Substitutions in a nanobody directed at a Microbacterium album toxin

Target, a toxin from Microbacterium album (possibly one domain of it): MMAIEWRSSAFKHYPQEDAEHAIRHRKFVLEHFDIDIEDGKPFDLFIGPARDGRMLEVFINRSAPPVAKVFHVLHLKDKTKRRAREIIEQRKGQTP

Starting nanobody, numbered sequentially and not by an antibody scheme: EVQLVESGGGLVQAGGSLRLSCVASGIIVGKRVMAWYRQPPGNERDWVATIKGGKANYADSVKGRFTVSRDNAKNTLYLQMNSLEPEDTATYYCWDLQYNIWGQGTLVTVSS

Modelled complex:
Amino acid sequence: MMAIEWRSSAFKHYPQEDAEHAIRHRKFVLEHFDIDIEDGKPFDLFIGPARDGRMLEVFINRSAPPVAKVFHVLHLKDKTKRRAREIIEQRKGQTP
Amino acid sequence: EVQLVESGGGLVQAGGSLRLSCVASGIIVGKRVMAWYRQPPGNERDWVATIKGGKANYADSVKGRFTVSRDNAKNTLYLQMNSLEPEDTATYYCWDLQYNIWGQGTLVTVSS
Repeated sequence: MMAIEWRSSAFKHYPQEDAEHAIRHRKFVLEHFDIDIEDGKPFDLFIGPARDGRMLEVFINRSAPPVAKVFHVLHLKDKTKRRAREIIEQRKGQTP
Repeated sequence: EVQLVESGGGLVQAGGSLRLSCVASGIIVGKRVMAWYRQPPGNERDWVATIKGGKANYADSVKGRFTVSRDNAKNTLYLQMNSLEPEDTATYYCWDLQYNIWGQGTLVTVSS
């Protein structure tokens, strides 16, 4: 079981149970999506369903294992999808 | 091809200073999100410092002693390390967020 620490901003839009569901049933993870402004460390993007099936974006700072700090849970936005695709394509272009 | 190459590591006595360099190719370091990490012998890789835009953040253990800077003319990220202690002994790595790539590392050994 992952040790999860929740920051106050995480529950602005969705209850903890939906965020936990999305993490457990994640469909996609992109490591090092951006920087957590509180500590300057990278965070990962998780995409997974809430309990009712709505896709959520979850930002998780896993830089101090075994603790994962969740600080953002929101319905999956087009902006986030677009940025994730951009990062994936840029990383693919790095070939020996 | 994007590459990061660290240099400047070595043996230094406690209280001493070193400046590490991370020379980049295939990217322009200027405004990118980049970081320094270190891996002490037998331990996990630990975050040291991040630079994003014109701002830097530091791990508590190095704050006030270490400084990140850039030289765009040389396409290089620096880590200035002052007041070194034996606990700073590690292989230091440069990292780029956008490509999620690491350099090969440079070893710093701080003797007591």

All structures and binding outcomes described here were computed, and none was measured experimentally.

Mutant 1. Y99R and N100Y were introduced together into CDR3 of the starting nanobody, the first parent. Because this parent could not be placed reliably on the target, neither original residue had assignable contacts. In our computational screen, the pair was predicted to weaken binding and was not retained. The mutant's position was also uncertain, so no structural reason could be given.

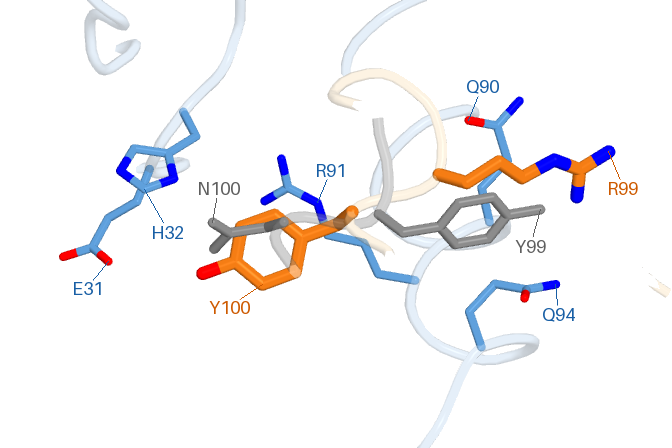
Y99R and N100Y near target E31, H32, Q90, R91 and Q94, with old side chains in gray, new ones in orange and target residues in blue. The close-ups each come from a single predicted structure, whose polar contacts are dashed; the discussion ignores those that don't recur across predictions.

Mutant 2. Y99E replaced the same CDR3 tyrosine, whose partners were unknown, with an acidic residue. The predicted affinity of this variant came out behind that of the parent, which was kept. No dependable binding mode emerged to explain the loss.

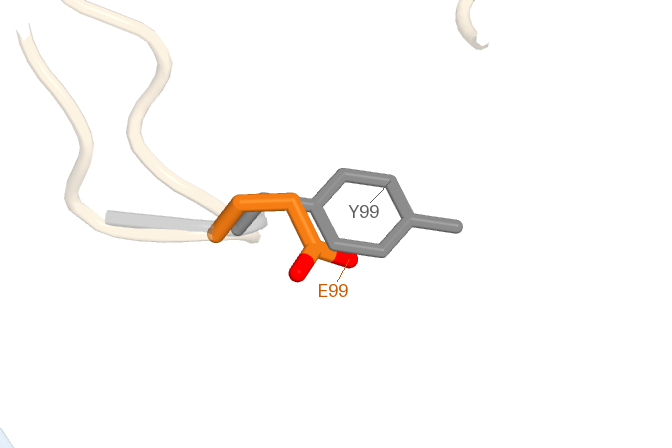
Y99E, with the old binder superimposed on the new pose and no target residue near enough to draw.

Mutant 3. Y99R was made alone in the same unplaced parent. This form was predicted to grip the target less tightly and was discarded. Its placement was again unreliable. Neither charge had improved on tyrosine in this background, but the models did not show why.

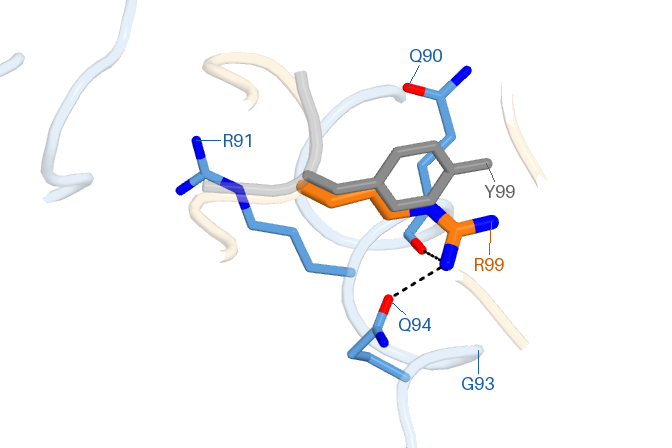
Y99R with target Q90, R91, G93 and Q94.

Mutant 4. N57W put a large aromatic side chain into CDR2, in place of an asparagine with no assignable contacts. Carrying N57W, the binder was expected to attach far more firmly, and it became the parent. The complex now had a credible pose, in which W57 lay against target I35, I37, D39 and G40 and formed a hydrogen bond to the backbone of target I37. Tryptophan combines a broad nonpolar face with a hydrogen-bond donor. It probably anchored the nanobody by covering the two isoleucines and the adjoining loop, which the small, polar asparagine could not do.

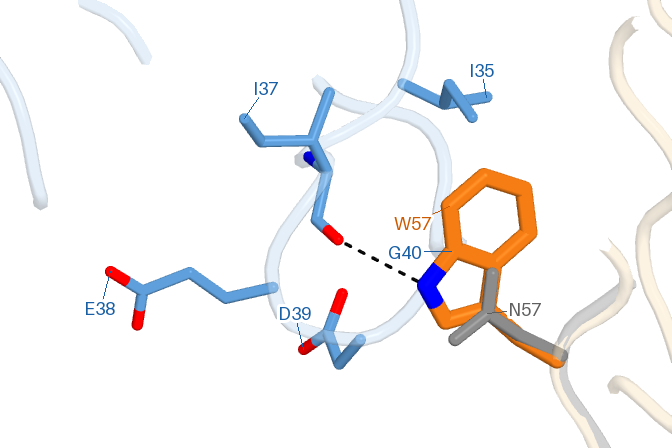
N57W with target I35, I37, E38, D39 and G40.

Mutant 5. L97Y enlarged a CDR3 leucine that rested on target H32 and D34 and hydrogen-bonded through its backbone to target R91. The substitution was predicted to weaken binding and was dropped. Y97 kept the R91 bond, packed against target F33 and D34, and added hydrogen bonds to target R83 and the F33 backbone, but no longer touched H32. Binder E44 and W102 gained contacts with target P65 and H32, respectively. However, binder T50 lost target I35, and binder V2 and Q98 lost their hydrogen bonds to target Q94 and Q90. The larger ring apparently shifted the binder, at a cost that the new bonds did not repay.

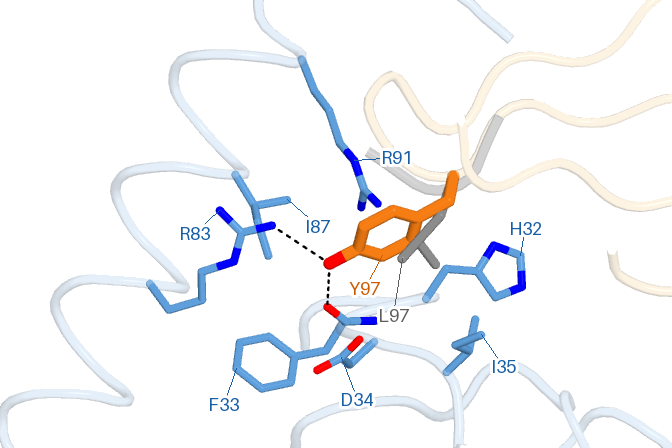
L97Y with target H32, F33, D34, I35, R83, I87 and R91.

Mutant 6. N100D changed a CDR3 asparagine that hydrogen-bonded to target H32 and packed against target H32 and R91. The variant's computed affinity came out ahead of the parent's, and it became the new parent. D100 made the same contacts as N100. Since the two residues are nearly identical in shape, the gain plausibly came from placing a negative charge beside the target arginine, although no salt bridge was seen in this model.

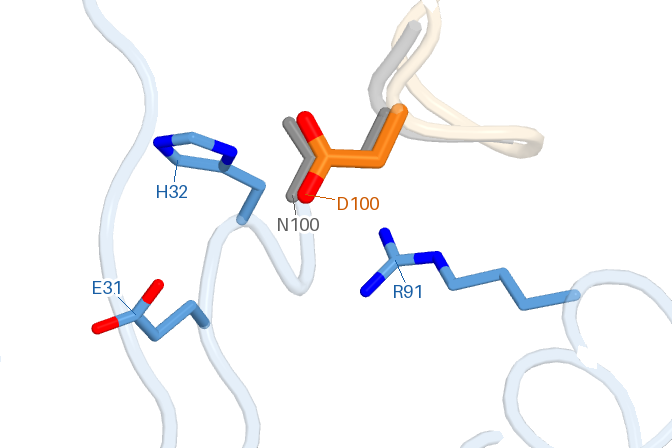
N100D with target E31, H32 and R91.

Mutant 7. K52Y in CDR2 was combined with Y99K in CDR3. In the parent, K52 formed a salt bridge with target D34 and leaned on target I35, while Y99 lay against target Q90 and Q94. The double mutant was predicted to grip about as tightly as the parent and was not adopted. Y52 only grazed I35, and K99 hydrogen-bonded to the backbone of Q90. Contact with target Q94 was gained by binder I101 and lost by binder V2. The salt bridge may have contributed little, or the changes may have offset each other.

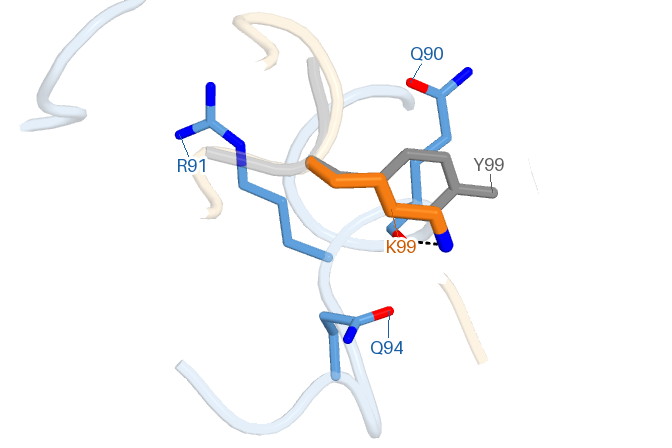
Y99K with target Q90, R91 and Q94.

Mutant 8. I28L exchanged a CDR1 isoleucine that had no consistent target contact for its isomer. Carrying I28L, the binder was expected to attach with about equal firmness, and the parent was kept. L28 also made no lasting contact, as would fit a conservative change outside the interface.

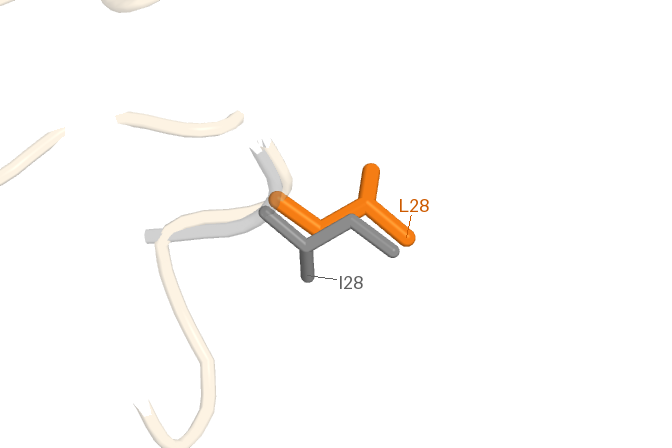
I28L, with no target residue near enough to draw.

Mutant 9. W95M and L97S were made together in CDR3. W95 had packed against target H32 and P42, and L97 against target H32 and D34, with its backbone bonded to target R91. In the screen, the pair was predicted to weaken binding greatly and was rejected. M95 only brushed H32, and S97 made marginal contact with target H32, I35 and P42. Binder D100 lost its hold on H32, and binder Y99 left target Q94. New hydrogen bonds from binder Q98 and Y99 to target R83, and contact between Y99 and target I87, did not compensate. The smaller side chains probably left the surface around H32 poorly covered, though their separate effects were not resolved.

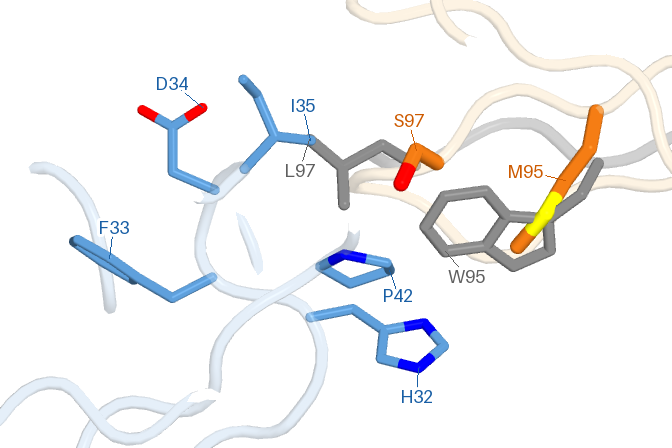
W95M and L97S with target H32, F33, D34, I35 and P42.

Mutant 10. L97N and Y99D placed small polar residues at two CDR3 positions, where L97 had contacted target H32, D34 and R91 and Y99 had contacted target Q90 and Q94. The predicted affinity fell far behind that of the parent, which was retained. The mutant could no longer be positioned reliably on the target. Loss of packing surface was a plausible cause, but neither substitution could be singled out.

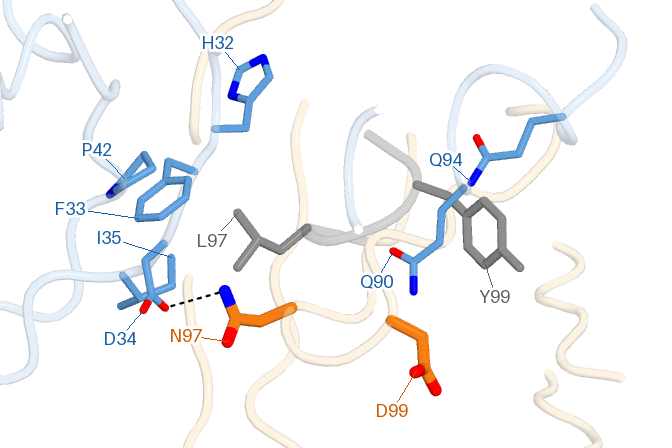
L97N and Y99D with target H32, F33, D34, I35, P42, Q90 and Q94.

Mutant 11. I101F altered a CDR3 residue that only skimmed target Q94. This form was modelled as gripping the target about as tightly as the parent and was not carried forward. F101 settled against Q94, and binder Q98 gained a hydrogen bond to target R83. Q94 lies in a loop near the end of the target chain, where mobility may limit the value of extra packing.

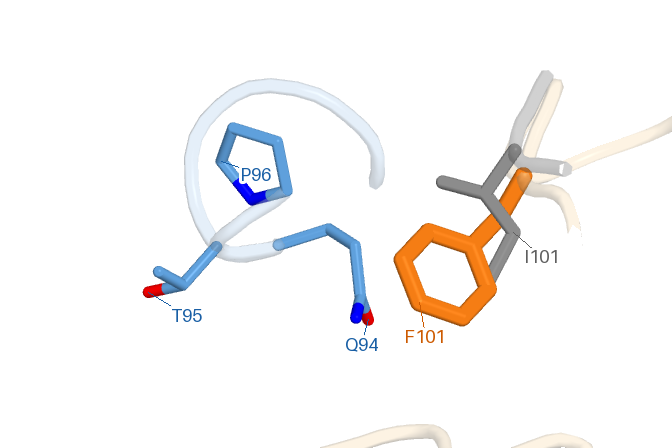
I101F with target Q94, T95 and P96.

Mutant 12. I101S replaced the same isoleucine, marginally in contact with target Q94, with a small hydroxyl-bearing residue. With I101S, the binder was expected to attach roughly as firmly as before, so the parent stood. S101 hydrogen-bonded to Q94. The similar results for isoleucine, phenylalanine and serine suggested that this position contributed little.

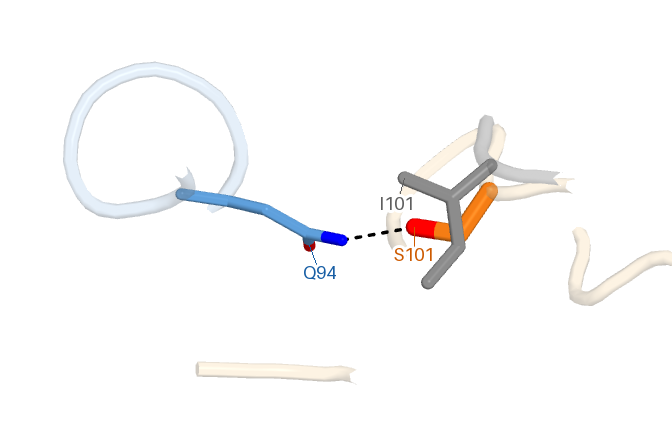
I101S with target Q94.

Mutant 13. T50N changed a CDR2 threonine that packed against target I35 and G40 and hydrogen-bonded to the G40 backbone. The substitution was predicted to weaken binding greatly and was discarded. N50 preserved both interactions with G40 but lost I35, and binder framework residue W47 lost its contact with target G40. The hydrogen bond alone was evidently insufficient. Threonine's compact, methyl-bearing side chain probably fitted against the isoleucine in a way the longer, more polar amide could not.

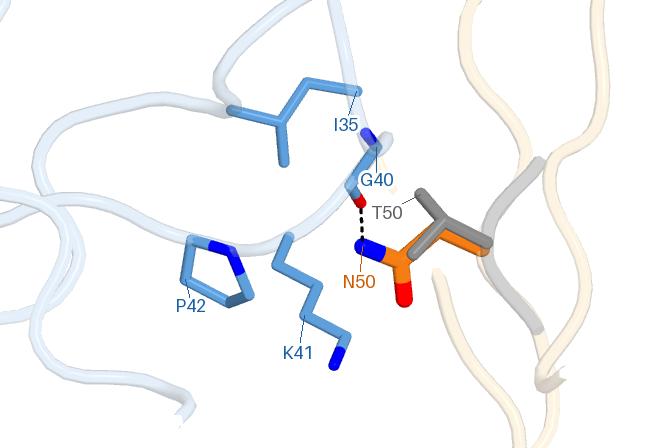
T50N with target I35, G40, K41 and P42.

Mutant 14. G54D and A56T were introduced together in CDR2, at positions without persistent target contacts. The variant's computed affinity came out ahead, and it became the parent. Neither D54 nor T56 touched the target consistently, so the contacts did not explain the gain. An effect on the shape of the loop leading to binder W57 was possible, but neither substitution was examined alone.

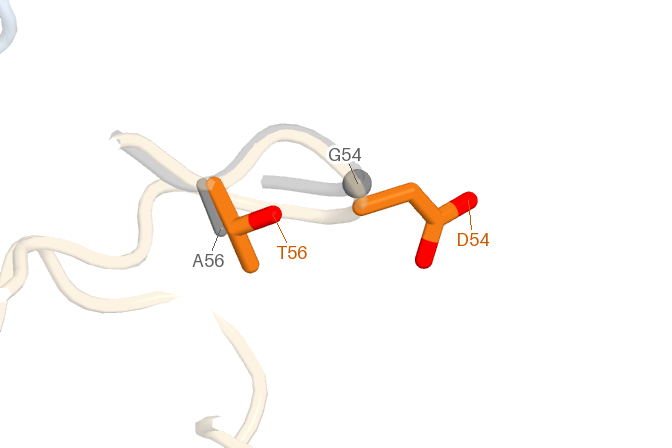
G54D and A56T, with no target residue near enough to draw.

Mutant 15. L97F and D100R were combined in CDR3. L97 had contacted target H32, D34 and R91. D100 hydrogen-bonded to H32, packed against H32 and R91 and, in this parent, formed a salt bridge with R91. The double mutant was predicted to grip far less tightly and was rejected. F97 touched target H32, D34, I35 and P42 but lacked the backbone bond to R91. R100 formed a salt bridge with target E31, yet lost the H32 hydrogen bond and brought its positive charge close to R91. Binder K52 paired with target D34, while binder T50 and W95 lost target I35 and P42, respectively. Charge repulsion and displaced packing probably outweighed the new salt bridges.

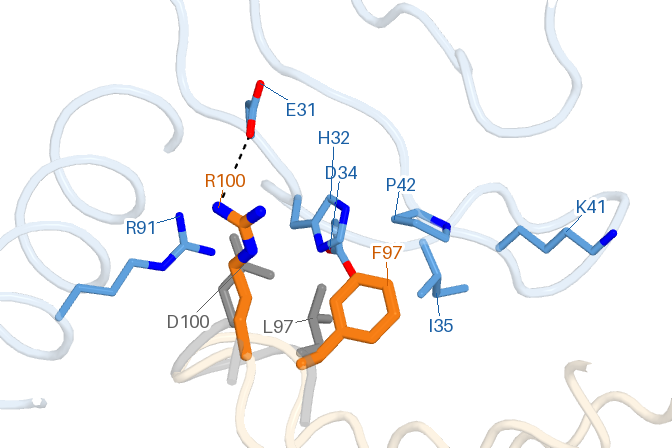
L97F and D100R with target E31, H32, D34, I35, K41, P42 and R91.

Mutant 16. L97F was made alone, replacing the leucine that lay on target H32 and D34 and bonded through its backbone to target R91. Carrying L97F, the binder was expected to attach less firmly, and the parent was kept. F97 retained D34 and the R91 bond but exchanged H32 for target F33. As with L97Y, binder E44 reached target P65, binder T50 lost target I35, and binder Q98 lost its hydrogen bond to target Q90. This recurrence implicated the bulk of the ring more than the tyrosine hydroxyl. The loss was smaller than in mutant 15, suggesting that D100R had added to it there.

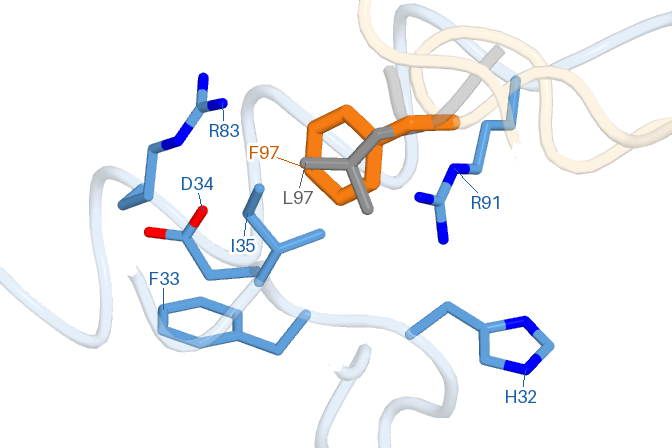
L97F with target H32, F33, D34, I35, R83 and R91.

Mutant 17. D100S shortened and neutralized the CDR3 aspartate that engaged target H32 and formed the salt bridge with target R91. In the screen, it was predicted to weaken binding and was not retained. S100 kept the hydrogen bond to H32 but lost the salt bridge and the packing against both residues. Together with the asparagine and arginine variants, this suggested that the position benefited from both the size and the charge of aspartate.

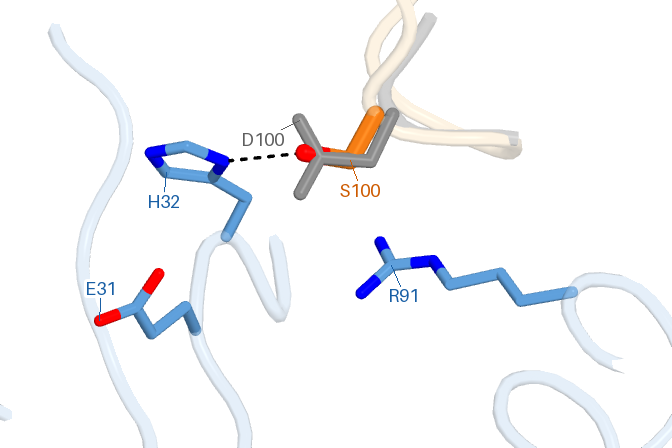
D100S with target E31, H32 and R91.

The best design was mutant 14, carrying N57W, N100D, G54D and A56T. It was predicted to bind far better than the starting nanobody, and its interface was modelled with moderate confidence.

Final sequence: EVQLVESGGGLVQAGGSLRLSCVASGIIVGKRVMAWYRQPPGNERDWVATIKGDKTWYADSVKGRFTVSRDNAKNTLYLQMNSLEPEDTATYYCWDLQYDIWGQGTLVTVSS

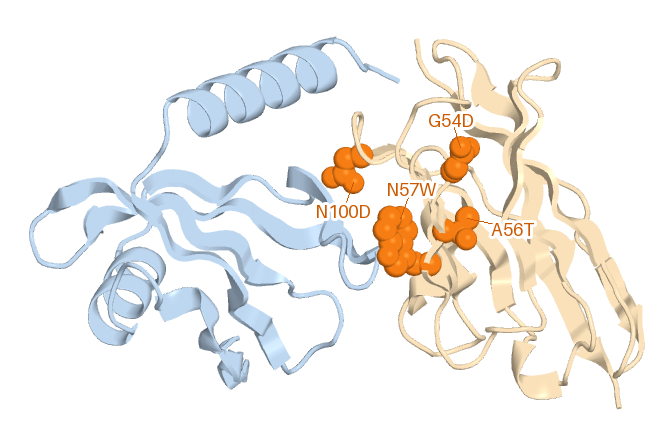
The final complex, with the target in pale blue, the binder in pale orange and side chains that differ from the start as orange spheres.

The predictions favored a binder that covered two neighboring regions of the target. On target I35 to G40, they favored the broad aromatic face of binder W57 and the compact binder T50, each combining packing with a hydrogen bond to the target backbone. Binder V33, W47 and K52 supported this region. Around target H32, D34, P42 and R91, they favored a medium-sized aliphatic residue at binder position 97 and a short acidic one at 100, alongside W95, which was replaced only together with L97. Binder Q98, Y99, E1 and V2 extended the interface to target Q90 and Q94. Binder D54 and T56 were favored as a pair for unexplained reasons, whereas positions 28 and 101 tolerated the substitutions tried.

The predictions disfavored aromatic rings at binder position 97, paired substitutions that put a small polar residue there, asparagine at 50, and serine or, by inference, a positive charge at 100. Added hydrogen bonds or salt bridges did not rescue mutants that lost established packing on target I35 or H32.